# Mutational analysis of a minibinder against a DUF7572 domain

The target is a DUF7572 domain-containing protein from Caudoviricetes.

Target sequence: MKTAIQLDTDMSMWGEGTRHYLTSDGRSLAVKVDPGVTDDEARELNKLLEELGAPFVISGKHRIVPRPTTVLECNEDGSPIDLTPVHTLPAGTPYEDALLAAGYELTE

Starting binder: SLPLGANPLKDLMEMAASVSIPEAIEFLEKSIRALEELYRKLMKSPKRNRRMISYTKMLIHQFKFVLKKVRAQQ

Folding the sequences together gives this model.
Amino acid sequence: MKTAIQLDTDMSMWGEGTRHYLTSDGRSLAVKVDPGVTDDEARELNKLLEELGAPFVISGKHRIVPRPTTVLECNEDGSPIDLTPVHTLPAGTPYEDALLAAGYELTE
Amino acid sequence: SLPLGANPLKDLMEMAASVSIPEAIEFLEKSIRALEELYRKLMKSPKRNRRMISYTKMLIHQFKFVLKKVRAQQ
Repeated sequence: MKTAIQLDTDMSMWGEGTRHYLTSDGRSLAVKVDPGVTDDEARELNKLLEELGAPFVISGKHRIVPRPTTVLECNEDGSPIDLTPVHTLPAGTPYEDALLAAGYELTE
Repeated sequence: SLPLGANPLKDLMEMAASVSIPEAIEFLEKSIRALEELYRKLMKSPKRNRRMISYTKMLIHQFKFVLKKVRAQQ
């Protein structure tokens, strides 16, 4: 069975709820268990961003549901390599289950 | 205005591929300035704004990541 261990990396660039793992076969993975922002928070952010002249908006279709748990490959330092998740799992899937779905058993 | 969905990094990379390099750089720099000012405003109430701060910080990092990649293509 392939295994993974959690690394003590500052993953704040991925947002709240992201952890960095090193696998037994040498992959670095980011697992994001993300509650997202509420509808009211997204509206507040968009109002402020418009006032500040931002050329983008936060889409409304994703703001009221918890975001799926995602597994992504990352660099050894935790920074992104690939923008596409290697696995996307139902919202609320915990870290251990997401690693199992990717083929890894979490260890100490 | 570019709509950012569940995967803002993907949306940014698609935008960057669809416009000229100078246009992508201008979009990203303007966006980062707005996001950094937003971050400063949110930090005035850090406990109340905890989730919004985390989300904004994530966007800043992702926009900067894409900007670095776009600049490398010049």

All structures here are predicted, and the binding outcomes are computed from their interfaces rather than measured.

## Helix 3 and the N-terminal segment

The first candidate carries A6D, S54N and F63H. In the starting binder, the initial reference, loop residue A6 grazes target H62 and R67, while on helix 3, S54 hydrogen-bonds to the target E16 backbone and F63 rests on target F56. Predicted binding is unchanged, and the reference stays. D6 gains a salt bridge to target R67 and a hydrogen bond to the target K61 backbone, while N54 and H63 keep their partners. Added polar contacts need not bring a net gain.

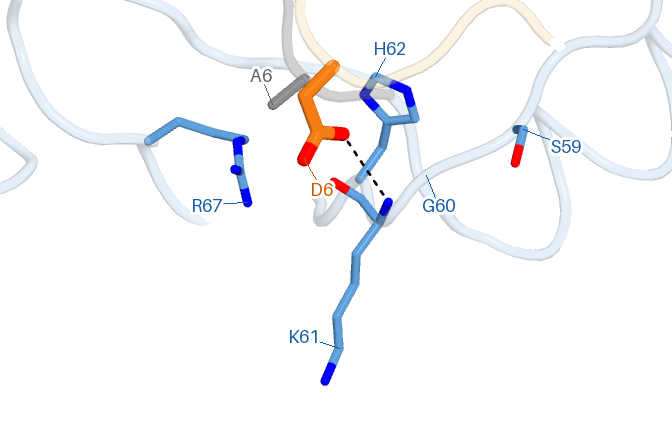
A6D beside target K61, H62 and R67, with the old side chain gray, the new one orange and target residues blue. In every panel, a dashed line is a polar contact in that particular model; the text goes by what most predictions agree on, which may be fewer bonds.

M52I alters a helix 3 residue lying against target E41, E44 and L45. This candidate ranks better and becomes the reference. I52 retains target E41 and L45, and hydrogen bonds appear from binder R51 to the target G36 backbone and from binder H61 to target S12. The less flexible, branched side chain may seat the helix more favorably.

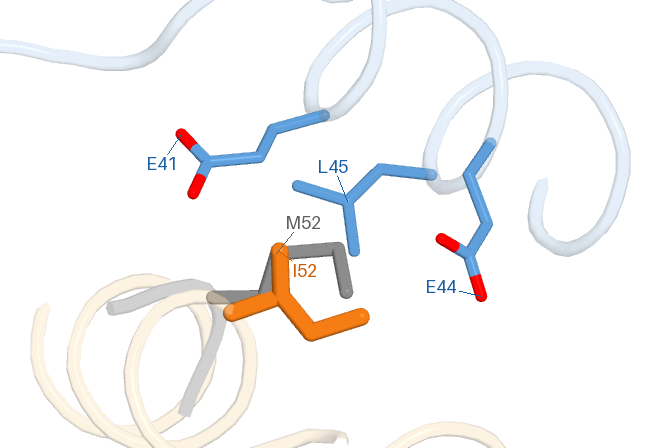
M52I with target E41, E44 and L45.

Nearby, N49H replaces a residue in marginal contact with target E44. The mutation is predicted to be tolerated but is not kept. H49 hydrogen-bonds to that glutamate, perhaps gaining little over the bonds both could make with water.

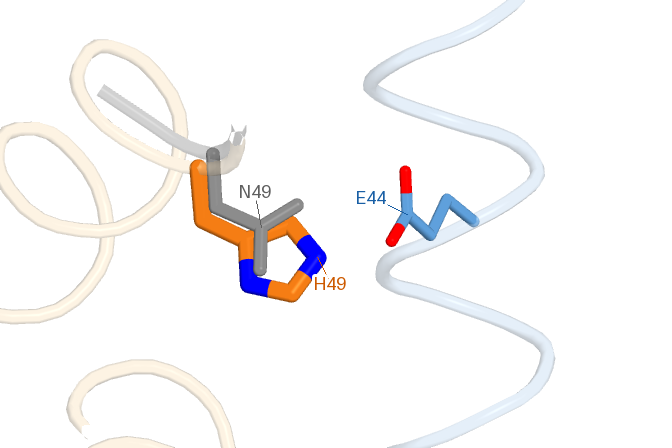
N49H next to target E44.

L2I and R48K come together. Binder strand residue L2 forms backbone hydrogen bonds with target P55 and V57, and binder R48 only brushes target E44. The candidate ranks about level with the reference, which stands. K48 has no stable contact, while I2 preserves the strand pairing, as expected for main-chain bonds.

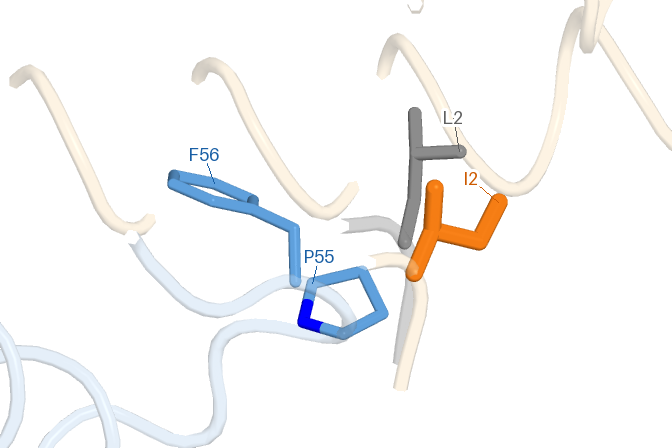
L2I alongside target P55 and F56.

P3S changes a strand residue that skims target V57 and S59, and the accompanying M13E changes a helix 1 residue touching target L83. Predicted binding is reduced, so both are dropped. S3 keeps the light contacts, but E13 loses its partner and binder S1 leaves target F56. Placing a charge near leucine or losing proline's rigidity could be responsible.

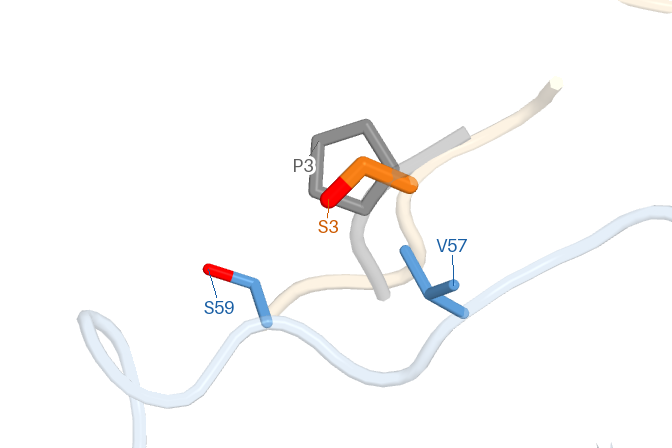
P3S near target V57 and S59.

## The helical face and its flanking strand and loop

M58L acts on helix 3, where the methionine lies against target W14 and G15. The result is a poorer predicted binder, and M58 is retained. L58 keeps only target G15, and binder Q62 and F65 lose contact with target M13. Leucine may lack the reach or shape to meet the tryptophan.

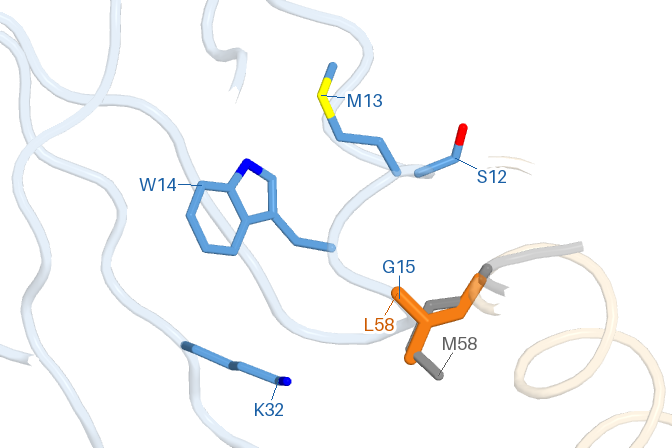
M58L among target M13, W14, G15 and K32.

The next candidate combines A6E, A34V and H61M. Binder A6 lightly touches target H62 and R67, A34 on helix 2 meets target A54, and H61 on helix 3 contacts target S12 and M13. It ranks far better, and all three mutations enter the reference. M61 spans target M13, W14, P80 and L83, V34 adds target L52, and E6 makes a backbone hydrogen bond with target R67. Fuller coverage of two nonpolar patches plausibly helps, although no single mutation can be credited.

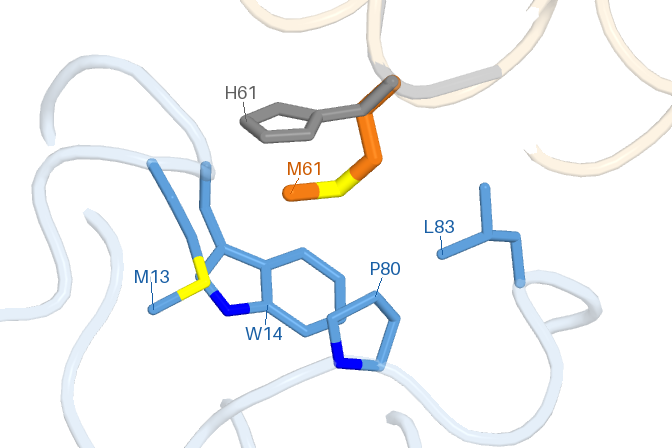
H61M with target M13, W14, P80 and L83, the old binder overlaid on the new pose.

T56V removes a hydroxyl from a helix 3 residue that scarcely reaches target L45. Predicted binding is unchanged, and threonine stays. Valine makes the same faint contact, probably too little for its hydrophobicity to matter.

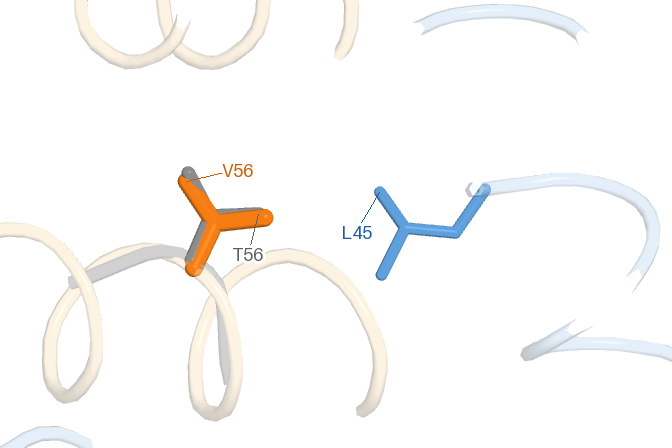
T56V near target L45.

L2F is paired with S54N. Binder L2 bonds to the backbone of target P55 and V57, while S54 fits against target G15 and E16, hydrogen-bonding to the latter's backbone. The pair is predicted to be damaging and is discarded. F2 adds contact with target F56, but N54 loses target G15, binder M58 loses target W14, and binder Q62 loses target L83. One or both larger side chains may shift helix 3.

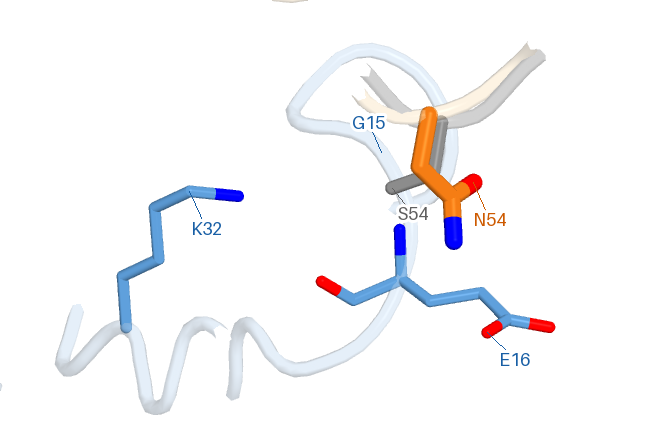
S54N with target G15, E16 and K32.

E6A and M61H restore two starting residues, where binder E6 bonds to target R67 and M61 covers target M13, W14, P80 and L83. Predicted binding is sharply reduced, and the reference holds. A6 still touches target R67, but H61 keeps only target M13. Lost nonpolar packing at position 61 is a likely cause, though position 6 may contribute.

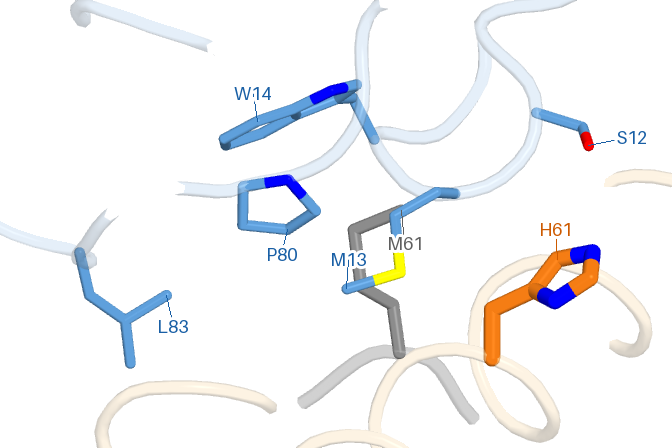
M61H amid target S12, M13, W14, P80 and L83.

Another candidate carries V34A, K41Q and S54N. On helix 2, V34 contacts target L52 and A54 and K41 leans on target L52, while binder S54 adjoins target G15 and E16. It is predicted to bind worse and is set aside. A34 loses target L52, Q41 hardly reaches it, and N54 again loses target G15. Uncovering the leucine may be costly, but that effect cannot be separated from S54N.

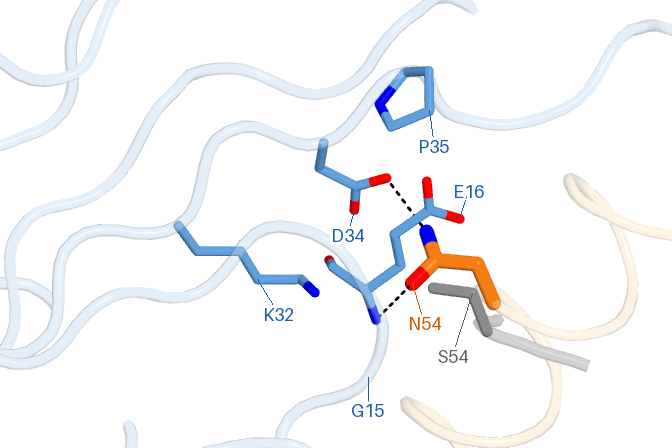
S54N among target G15, E16, K32, D34 and P35.

## The C-terminal half of helix 3 and neighboring helix 2

M58Y and F65W enlarge two helix 3 residues, the first touching target W14 and the second target D82 and L83. Predicted binding is improved, and both are carried forward. Y58 contacts target K32 as well as W14, while W65 keeps its partners and hydrogen-bonds to the target I81 backbone. The broader ring surface at 58, the indole NH at 65, or both may account for the gain.

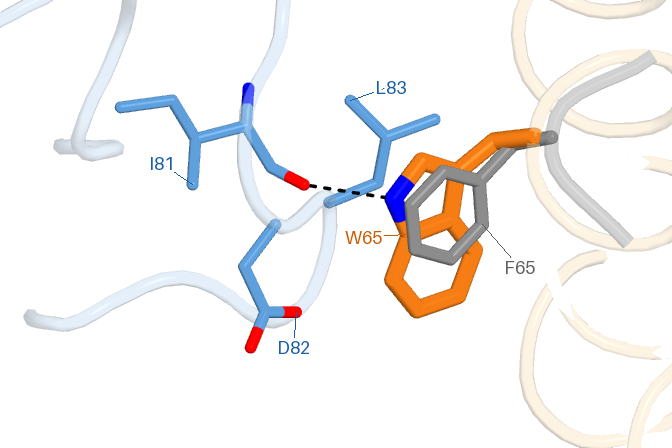
F65W beside target I81, D82 and L83.

Between these positions, Q62L replaces a glutamine resting on target L83. The candidate ranks far worse, so Q62 remains. Despite being more hydrophobic, L62 makes only glancing contact with that leucine. Glutamine's length may matter here, although the contacts do not fully explain so large a loss.

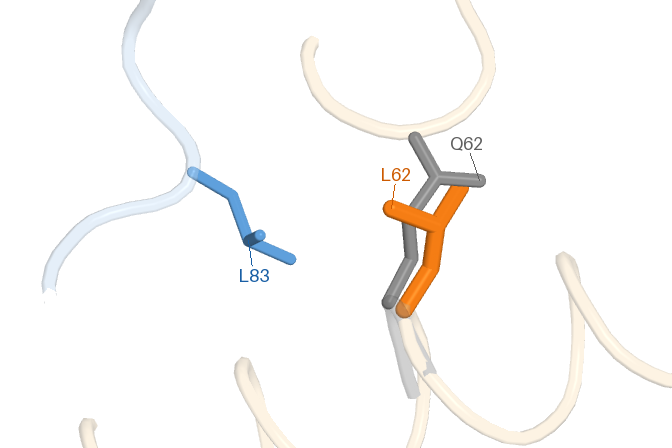
Q62L next to target L83.

L42K and Y58M alter a helix 2 residue that grazes target L48 and the tyrosine lying against target W14 and K32. This is a much poorer predicted binder and is not adopted. K42 forms a salt bridge with target E44, yet M58 only skims its neighbors, and binder L38 and K41 lose target L48 and L52, respectively. Weaker packing on either helix could outweigh the new charge pair.

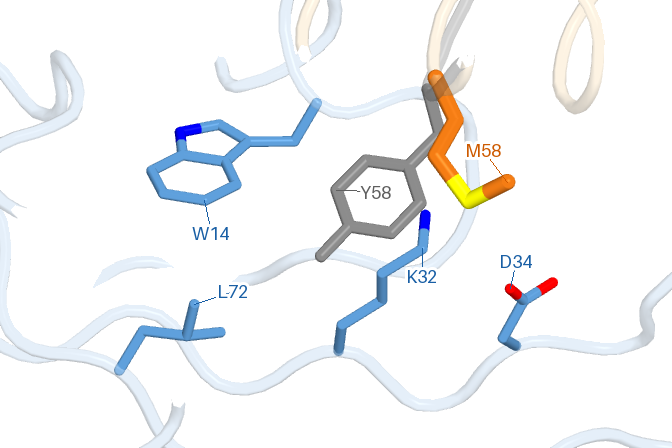
Y58M with target W14, K32, D34 and L72.

V34W changes the helix 2 valine that meets target L52 and A54. The mutation is predicted to be severely damaging, and valine is kept. W34 touches the same residues, but binder K30 and S31 lose target P55, and binder E37 loses target L52. The bulky ring probably props the helix away from the surface.

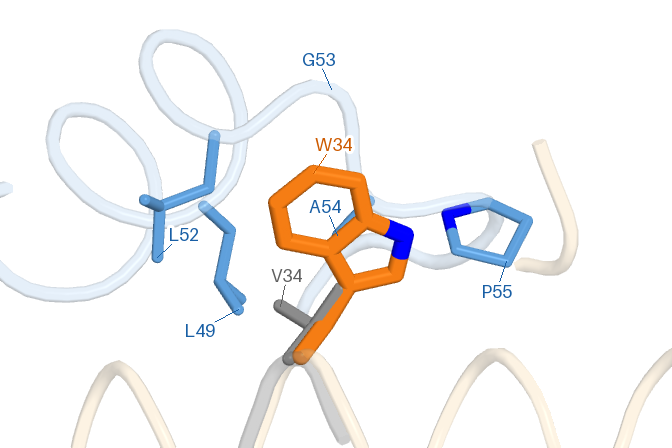
V34W among target L49, L52, A54 and P55.

## Helix 1, its preceding loop and the interface rim

P8Q and L59S affect a helix 1 proline with no consistent target contact and a helix 3 leucine just within reach of target I58. The pair is predicted to be tolerated, without displacing the reference. Neither new residue engages the target steadily, suggesting that these positions contribute little directly.

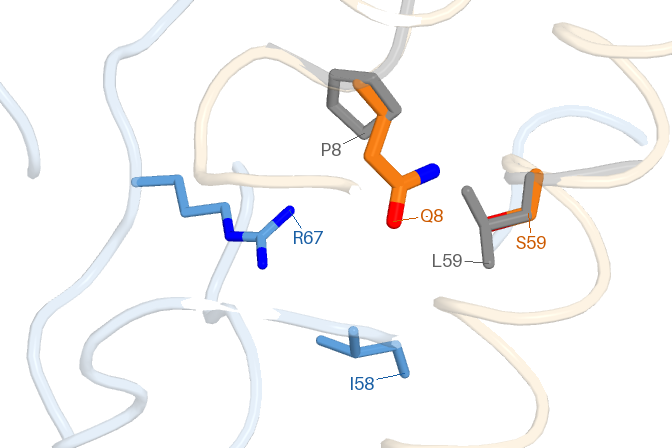
P8Q and L59S with target I58 and R67.

L9N is tested with N49D. On helix 1, L9 sits against target L83, while binder N49 brushes target E44. The candidate is predicted to bind far worse and is rejected. N9 loses the leucine contact, and D49 puts negative charge close to target E41 and E44. Both lost packing and electrostatic repulsion are plausible causes.

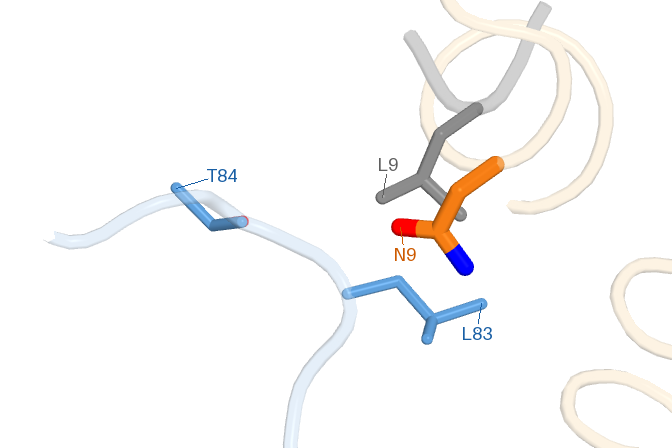
L9N near target L83 and T84.

G5S adds a side chain to a loop residue in faint contact with target S59 and H62. It ranks about the same, and glycine stays. S5 merely grazes target S59, consistent with a peripheral position.

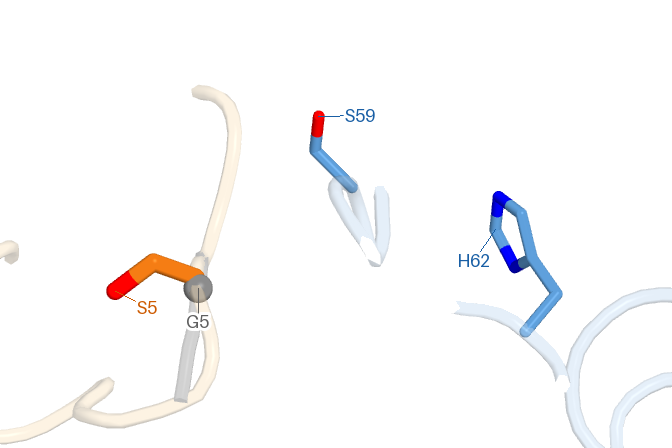
G5S beside target S59 and H62.

## The resulting interface

The best design carries A6E, A34V, M52I, M58Y, H61M and F65W. It ranks far better than the starting binder, and its interface is predicted with confidence.

Final binder: SLPLGENPLKDLMEMAASVSIPEAIEFLEKSIRVLEELYRKLMKSPKRNRRIISYTKYLIMQFKWVLKKVRAQQ

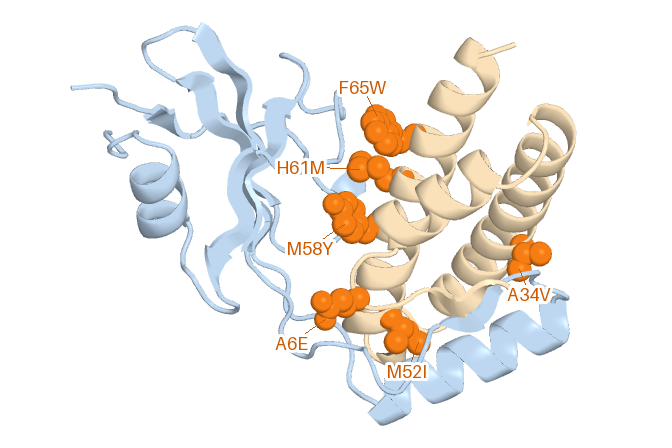
The final complex, with the target pale blue, the binder pale orange and side chains that differ from the start as orange spheres.

The predictions favor a binder that covers the target patch formed by M13, W14, P80 and L83 with long or aromatic side chains. Binder Y58, M61, Q62 and W65 do this from helix 3, supported by L9. Leucine at 58 or 62 reduces predicted binding even as a single mutation, so shape appears to matter beyond hydrophobicity.

Along the target helix running from E41 to L52, the models favor compact nonpolar residues, with binder I52 and V34 alongside the unvaried L38 and Y55. Binder R48, R50 and R51 pair with target glutamates, and the small S54 bonds to the target E16 backbone. Binder L2 and L4 pair with the target strand through their backbones and join L35 and F63 around target F56.

The predictions argue against tryptophan at binder position 34. Less certainly, since these mutations come in combinations, they disfavor polar replacements at 9, 13 and 61, lysine at 42, an acid at 49 and asparagine at 54. Extra hydrogen bonds or salt bridges at the rim bring no evident predicted benefit, whereas improved candidates keep or extend close packing on the target's nonpolar surfaces.